The starting design was an 87-residue minibinder set against the N-terminal domain of an FKBP-type peptidyl-prolyl cis-trans isomerase from Gammaproteobacteria. All structures and binding outcomes described here were computed, not measured.

Target sequence: MSELNLSTDEARVSYGVGRQLGDQLRANPVPGMSLDAVLAGLSDAFAGVDSRVPAEQLSASFQVIRQRMQAEAQAKAEAAAAEGEAYLVENAKREGVTVLPSGL

Starting binder sequence: SSLLEEAKKEFDQKDLKNPKKELKEIQKKYKENKKKGVKGADKLYSNQVLLLKMEVAVMFRAFVKKKYGSSVVVSDSEIEELLKLLN

Folding the sequences together gives this model.
Amino acid sequence: MSELNLSTDEARVSYGVGRQLGDQLRANPVPGMSLDAVLAGLSDAFAGVDSRVPAEQLSASFQVIRQRMQAEAQAKAEAAAAEGEAYLVENAKREGVTVLPSGL
Amino acid sequence: SSLLEEAKKEFDQKDLKNPKKELKEIQKKYKENKKKGVKGADKLYSNQVLLLKMEVAVMFRAFVKKKYGSSVVVSDSEIEELLKLLN
């Protein structure tokens, strides 16, 4: 945006709309989100241009991303459980309690 | 209004079955995550629902455009009415 003029009410409101959208995206992070792709979709939709991506492919990609978000949350929960278990083992050693290393 | 009501009925029958199932799955996983004390469960749930609603809105607008052309405008209130069908 090399020649952006924000001196009119219309331009400032337009910029404010853009700020609101950006704040929403930042508050609701999506893994690997491309700002360039978001801006292209915004521009195309605003101009009424046909979608560059078939609707069925868009739907499939939304589903993949939701699945990845769930998988990442599960992996983090499993890692946190494993970390807490390791802490308990170390604390038991400090207090003179032996924990067998053969299990989880 | 009559055109969009018919479009919503057709879209509901053809294209909302899977999103409805996915919403139930998101809700089930949210309950499991809350029960397990998963950090960030509320935010994950809201993000998941937001993305699903965006997907459905994009699909419906594409459906209306394909069926009736660019002359039929889908308002935000019509999208809100459509999204109520997910519940």

The binder's second helix made most of the contacts, lying along a helical stretch of the target from Ala55 to Gln70. Binder Leu51 nestled among target Val30, Phe62, Arg66 and Met69, while binder Glu22, from the first helix, and Glu55 formed salt bridges with target Arg66. Each variant was built on the best design so far, called the working design, and compared with it.

## Variant 1: Val38→Ile

Binder Val38, in the loop between the first two helices, only grazed target Ala77. Val38→Ile was expected to leave binding about as it was.

The longer isoleucine rested against Ala77, but binder Gln48 lost packing against target Arg66 and Gln70. The small gain may have been offset, and the substitution was not kept.

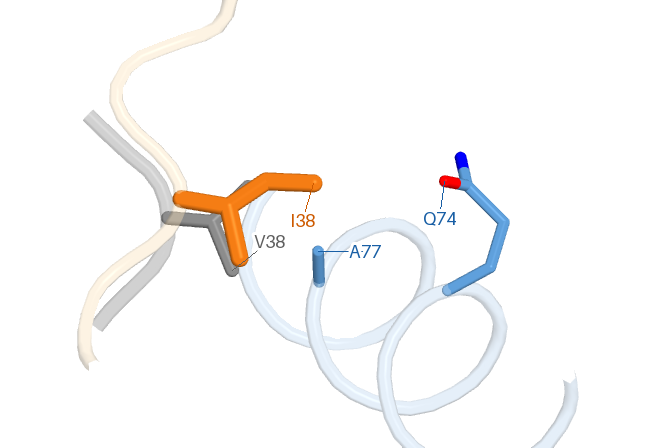
Val38→Ile near target Gln74 and Ala77, with the old side chain in gray, the new one in orange and target residues in blue. Dashes in these pictures mark polar contacts in a single prediction; some don't hold up in repeat predictions, and the text doesn't count them.

## Variant 2: Ile26→Ala, Glu55→Thr and Lys65→Arg

Binder Ile26 brushed target Arg66, and binder Lys65 paired with target Asp50. Besides its salt bridge, binder Glu55 hydrogen-bonded to target Ser59 and Gln63 and lay against Phe62. Predicted binding by this variant trailed far behind that of the working design.

No reliable placement on the target emerged, and the variant was dropped. Threonine lacks glutamate's charge and reach, making position 55 a plausible culprit, though the three substitutions could not be separated.

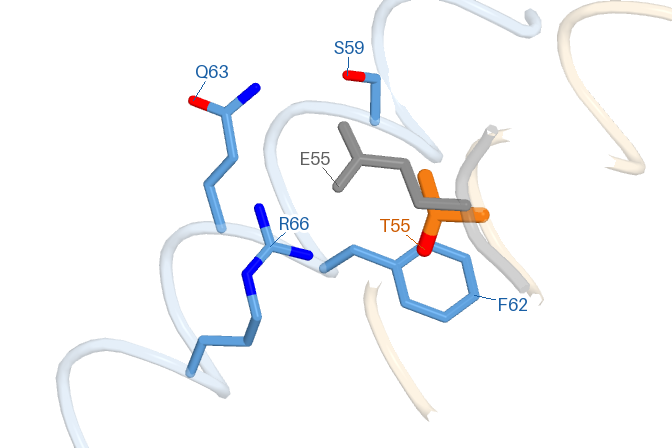
Glu55→Thr, laid onto the earlier design's pose, with target Ser59, Phe62, Gln63 and Arg66.

## Variant 3: Glu22→Tyr

Binder Glu22 touched target Gln63 alongside its salt bridge to Arg66. After Glu22→Tyr, modelled binding deteriorated.

Tyrosine hydrogen-bonded to Gln63 and leaned on Arg66, but the salt bridge was gone, and binder Gln48 and Leu52 lost their packing against that arginine. The bulky ring probably disturbed its neighbors' fit. Glutamate stayed.

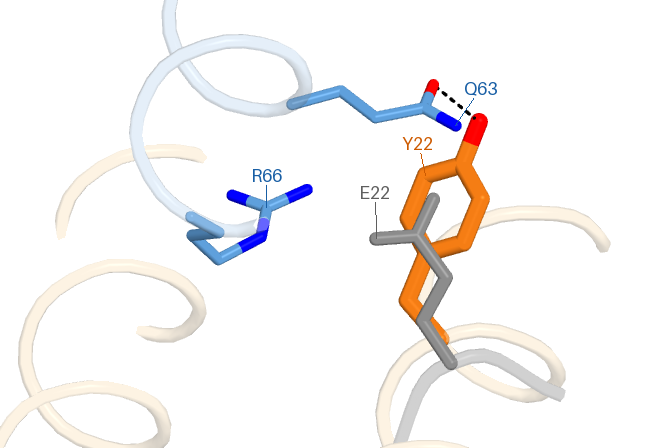
Glu22→Tyr beside target Gln63 and Arg66.

## Variant 4: Asn47→Phe and Gln48→Glu

In the second helix, binder Asn47 touched target Asn28 and Met69. Binder Gln48 lay against target Arg66 and Gln70 and hydrogen-bonded to the Arg66 backbone. Set against the working design, this variant was predicted to be far inferior.

It could not be positioned with confidence and was discarded. Glutamine can donate a hydrogen bond to a backbone carbonyl, whereas charged glutamate cannot. That may explain the result, although the large ring at 47 could also have been responsible.

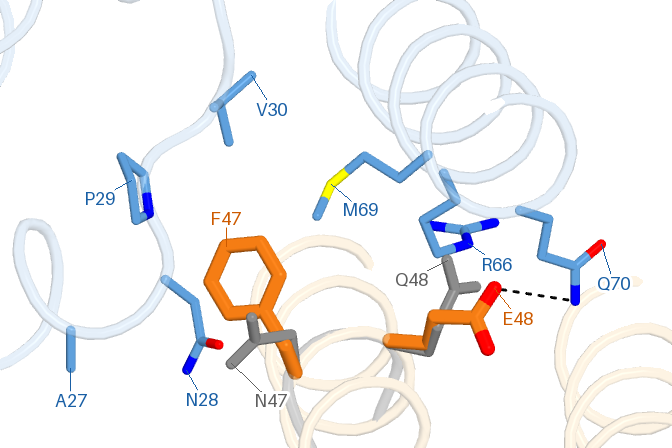
Asn47→Phe and Gln48→Glu with target Ala27 through Val30, Arg66, Met69 and Gln70.

## Variant 5: Asn33→Phe

Binder Asn33, in the first helix, made only glancing contact with target Gln70. Asn33→Phe was expected to improve binding.

The ring settled onto target Ala73 and Gln74. Alanine's small side chain leaves room on a helix surface, and phenylalanine likely covered nonpolar area that asparagine had left open. This variant became the working design.

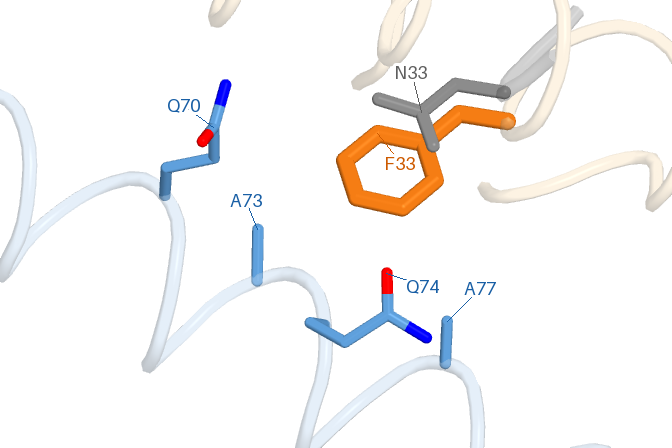
Asn33→Phe with target Gln70, Ala73, Gln74 and Ala77.

## Variant 6: Leu44→Ala, Leu50→Ala and Met59→Glu

Along the second helix, binder Leu44 touched target Met69, binder Leu50 touched target Asn28, and binder Met59 touched target Ala55 and Ser59. Computed binding by this variant fell short of the working design's.

Binder Ala44 just reached target Ala73, and binder Ala50 made no lasting contact. Binder Glu59 hydrogen-bonded to target Ser59, but binder Glu55 lost its own bond there. Giving up so much hydrophobic surface probably outweighed any polar gain, and none of the three was kept.

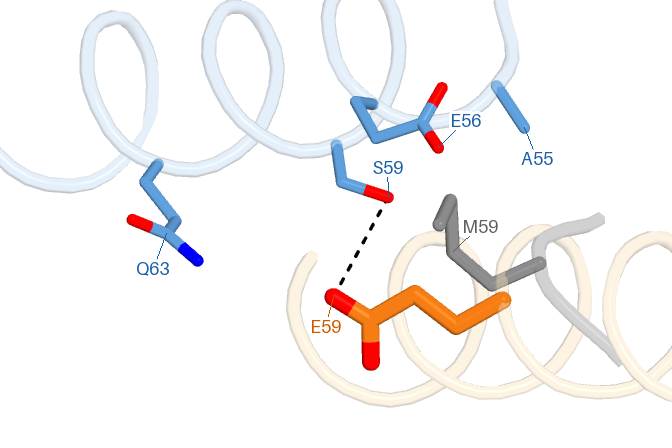
Met59→Glu with target Ala55, Glu56, Ser59 and Gln63.

## Variant 7: Glu22→Gln, Gln48→Lys and Lys65→Met

Binder Glu22 engaged target Gln63 and Arg66, binder Gln48 held the Arg66 backbone, and binder Lys65 paired with target Asp50. After these substitutions, predicted binding remained comparable.

Binder Gln22 hydrogen-bonded to Arg66, while binder Lys48 lay along that arginine and bonded to target Gln70. Binder Met65 found no steady partner. Apparently neither salt bridge, nor the backbone bond from position 48, was indispensable in this combination. The working design stood.

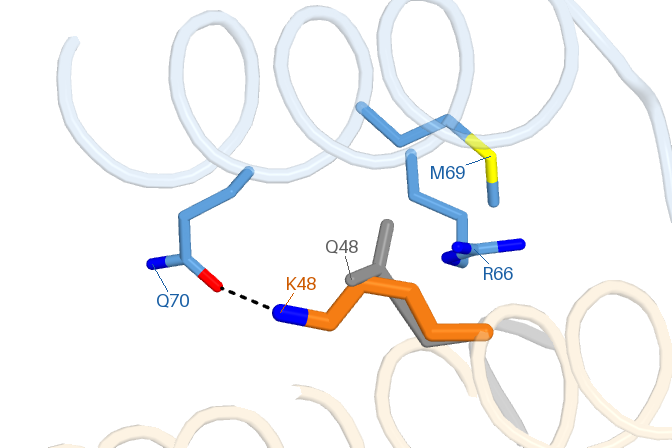
Gln48→Lys with target Arg66, Met69 and Gln70.

## Variant 8: Asn47→Gln and Leu50→Phe

Binder Asn47 and Leu50 both touched target Asn28; Asn47 also met target Met69 and now hydrogen-bonded to the backbone of target Pro29. Compared with the working design, this variant's modelled binding was superior.

Binder Gln47 kept those contacts, and binder Phe50 extended to target Leu25. Nearby, binder Lys43 settled against Pro29 and binder Ser46 bonded to Asn28. The pair seemed to seat the helix more snugly on this target loop, and both were carried forward.

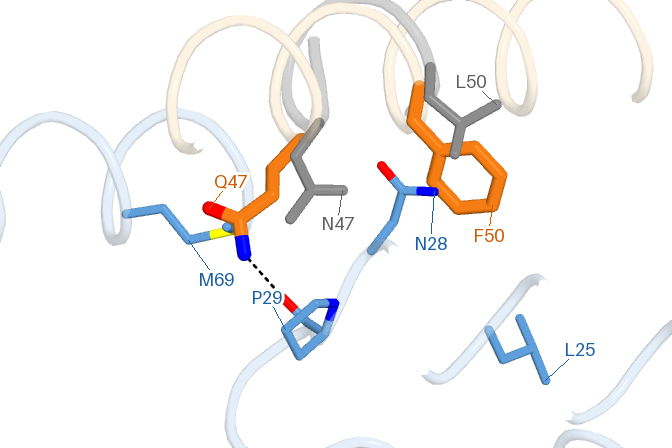
Asn47→Gln and Leu50→Phe with target Leu25, Asn28, Pro29 and Met69.

## Variant 9: Gln48→Asp and Leu52→Ala

Binder Gln48 and Leu52, a helical turn apart, both pressed against target Arg66, with Gln48 also bonding to its backbone. Shortening both was expected to weaken binding greatly.

The model gave no dependable binding arrangement, and the variant was dropped. Arginine has a hydrocarbon stem beneath its charged tip, and these short replacements probably left it poorly supported. Like glutamate earlier, aspartate also removed the hydrogen-bond donor at 48.

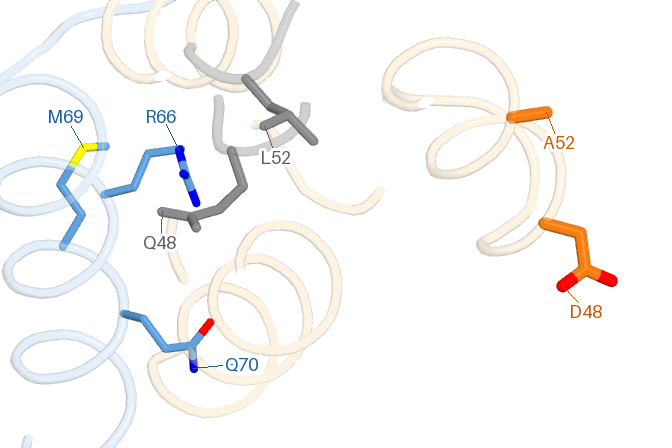
Gln48→Asp and Leu52→Ala, laid onto the earlier design's pose, with target Arg66, Met69 and Gln70.

## Variant 10: Glu22→Asp, Val38→Tyr and Val58→Ile

Binder Glu22 paired with target Arg66, binder Val38 by now rested on target Ala77, and binder Val58 skimmed target Leu58 and Phe62. Predicted binding by this variant surpassed that of the working design.

Binder Asp22 preserved the salt bridge, binder Tyr38 spread across target Ala73, Lys76 and Ala77, and binder Ile58 fitted against Phe62. Binder Phe33 and Lys36 also closed in on Ala77. Broader nonpolar coverage was the likely benefit, though no substitution could be credited alone. All three entered the working design.

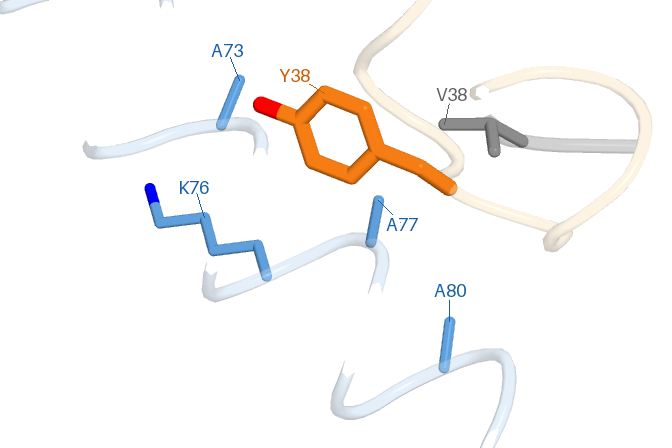
Val38→Tyr with target Ala73, Lys76, Ala77 and Ala80.

## Variant 11: Glu55→Asp

Binder Glu55 still engaged target Ser59, Phe62, Gln63 and Arg66. After Glu55→Asp, computed binding was essentially unchanged.

Aspartate kept the Ser59 hydrogen bond and the Phe62 contact but no longer reached Gln63 or Arg66. Those longer-reaching interactions seemed dispensable, perhaps because binder Asp22 still paired with the arginine. Glutamate was retained.

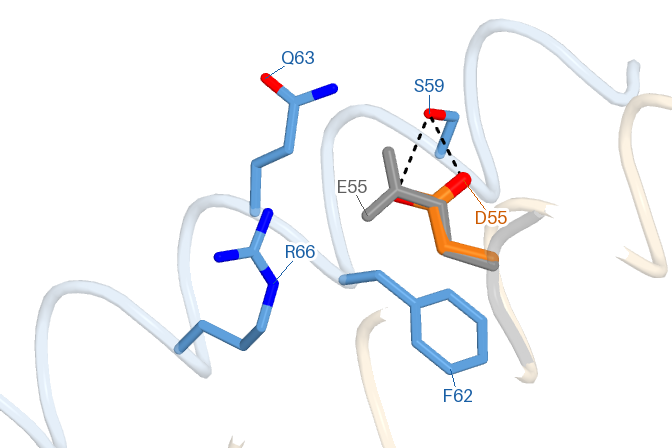
Glu55→Asp with target Ser59, Phe62, Gln63 and Arg66.

## Variant 12: Asp22→Glu, Phe33→Tyr and Tyr38→Phe

Binder Asp22 paired with target Arg66. Binder Phe33 covered target Ala73, Gln74 and Ala77, and binder Tyr38 covered Ala73, Lys76 and Ala77. In the prediction, this variant's binding was indistinguishable from the working design's.

The salt bridge and both rings' contacts survived, and binder Tyr33 added hydrogen bonds to target Gln70. The rings probably mattered more than their hydroxyls, since exposed hydrogen bonds must compete with water. The variant was not adopted.

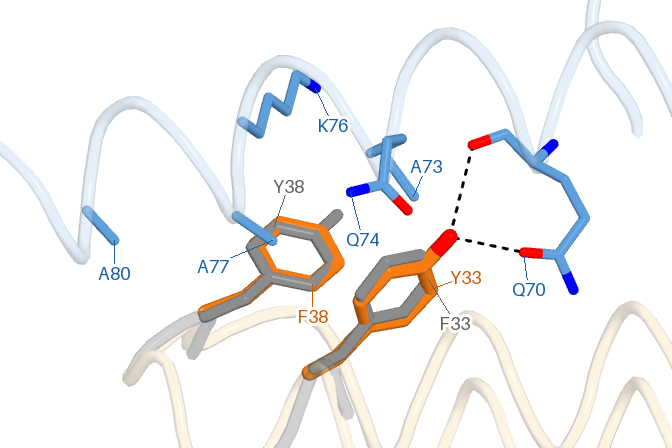
Phe33→Tyr and Tyr38→Phe with target Gln70, Ala73, Gln74, Lys76, Ala77 and Ala80.

## Variant 13: Phe33→Tyr, Tyr38→Phe and Phe50→Leu

The same ring swap over target Ala73 and Ala77 came with a substitution at binder Phe50, which lay on target Asn28. Together they were expected to leave binding much the same.

The rings behaved as before. Binder Leu50 scarcely reached Asn28, and binder Lys43 and Ser46 lost contacts with the target loop. Phenylalanine at 50 thus appeared optional in this setting, but the working design stayed as it was.

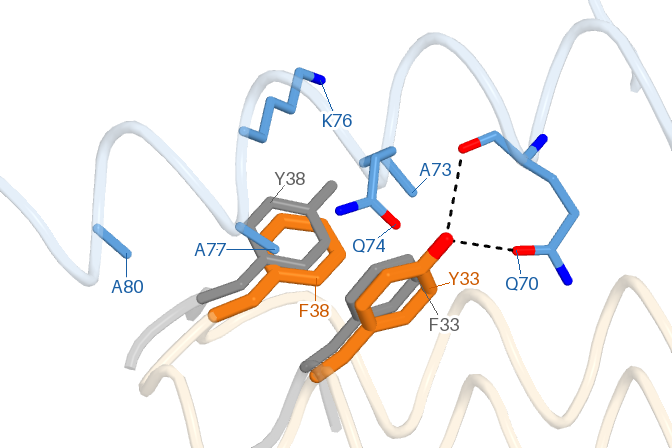
The Phe33→Tyr and Tyr38→Phe pair with target Gln70, Ala73, Gln74, Lys76, Ala77 and Ala80.

## Variant 14: Leu52→Glu

Binder Leu52 lay against target Arg66. Modelled binding by the Leu52→Glu variant fell far below that of the working design.

No trustworthy complex emerged, so leucine stayed. An acid beside arginine looks attractive, but this position probably needed a nonpolar side chain, and burying a carboxylate is costly. That would also fit the result when alanine shrank the same position.

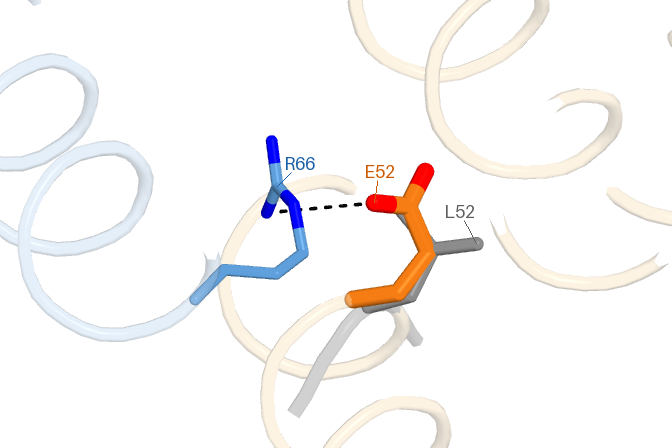
Leu52→Glu beside target Arg66.

## Variant 15: Phe33→Val, Phe50→Leu and Leu52→Lys

Binder Phe33 covered target Ala73, Gln74 and Ala77, binder Phe50 touched target Asn28, and binder Leu52 supported target Arg66. After these substitutions, predicted binding declined.

Binder Val33 reached only Ala77, binder Leu50 had no stable contact, and binder Lys52 left Arg66, merely brushing target Gln63. Since leucine at 50 had been tolerated, lost packing at 33 or 52 was the likelier cause. The variant was set aside.

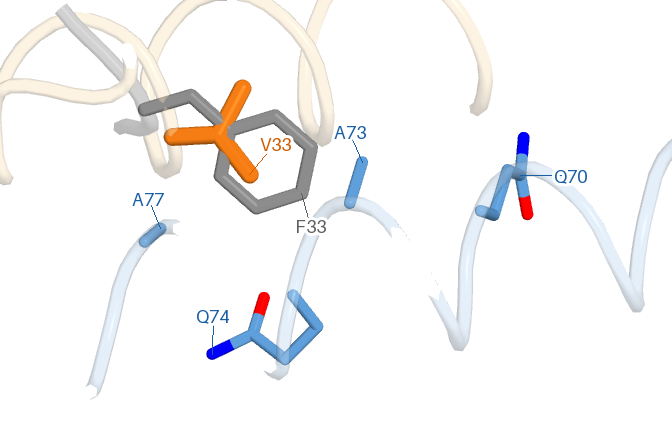
Phe33→Val with target Gln70, Ala73, Gln74 and Ala77.

## Variant 16: Glu55→Ile and Ile58→Tyr

Binder Glu55 and Ile58 both touched target Phe62, with Glu55 also bonding to target Ser59, Gln63 and Arg66. Against the working design, this variant's computed binding was greatly inferior.

Binder Ile55 met target Leu58 and Phe62 but made no polar bonds. Binder Tyr58 left Phe62 for target Ser51, Val53, Ala55 and Leu58, while binder Lys29 and Lys36 lost distant contacts. Losing the acid or accommodating the ring may have shifted the binder. Neither substitution was kept.

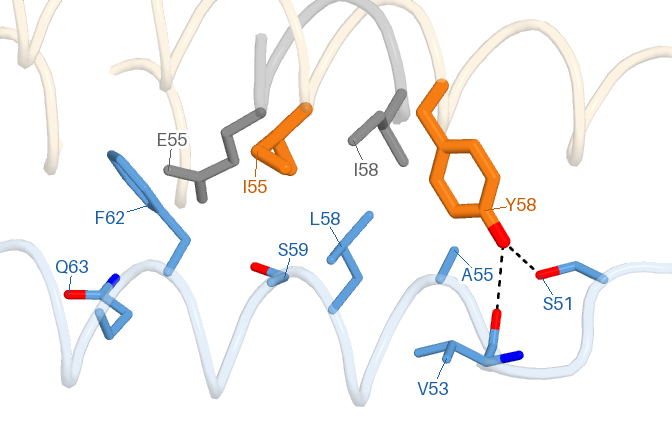
Glu55→Ile and Ile58→Tyr with target Ser51, Val53, Ala55, Leu58, Ser59, Phe62 and Gln63.

## The resulting design

Variant 10 was the best overall, carrying Glu22→Asp, Asn33→Phe, Val38→Tyr, Asn47→Gln, Leu50→Phe and Val58→Ile. It was predicted to bind far better than the starting design, with a confidently modelled interface.

Final binder sequence: SSLLEEAKKEFDQKDLKNPKKDLKEIQKKYKEFKKKGYKGADKLYSQQVFLLKMEVAIMFRAFVKKKYGSSVVVSDSEIEELLKLLN

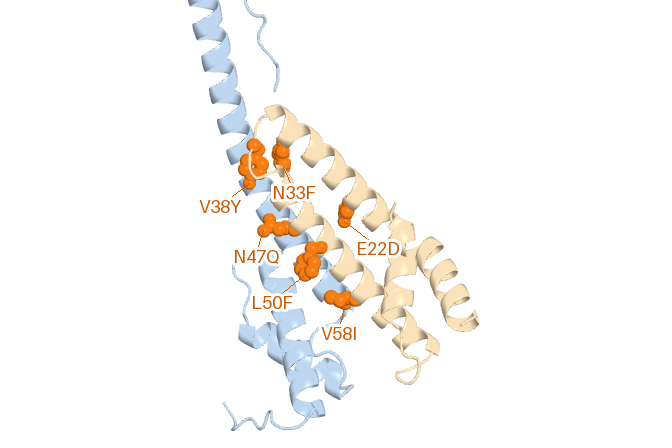
The final complex, with the target in pale blue, the binder in pale orange and side chains that differ from the start as orange spheres.

## What this target wants

The predictions favor a nonpolar core around target Phe62, Arg66 and Met69, supplied by binder Leu44, Leu51, Leu52, Met54 and Ile58. Leu52 had the clearest support, while Leu51 and Met54 were never varied. Around Arg66, the predictions favor a long hydrogen-bond donor at binder position 48, an acid or glutamine at 22, and either acid at 55.

Further along the target, they favor aromatic rings at binder positions 33 and 38 over Ala73 and Ala77, with phenylalanine and tyrosine performing alike. At the target's Asn28 loop, they favor binder Gln47 with phenylalanine or leucine at 50.

On the binder, the choices to avoid are glutamate at 52 and tyrosine at 22, each predicted to weaken binding on its own. Acids at 48, threonine or isoleucine at 55, tyrosine at 58 and trimming hydrophobic contacts to alanine were also disfavored, though only in combination with other substitutions.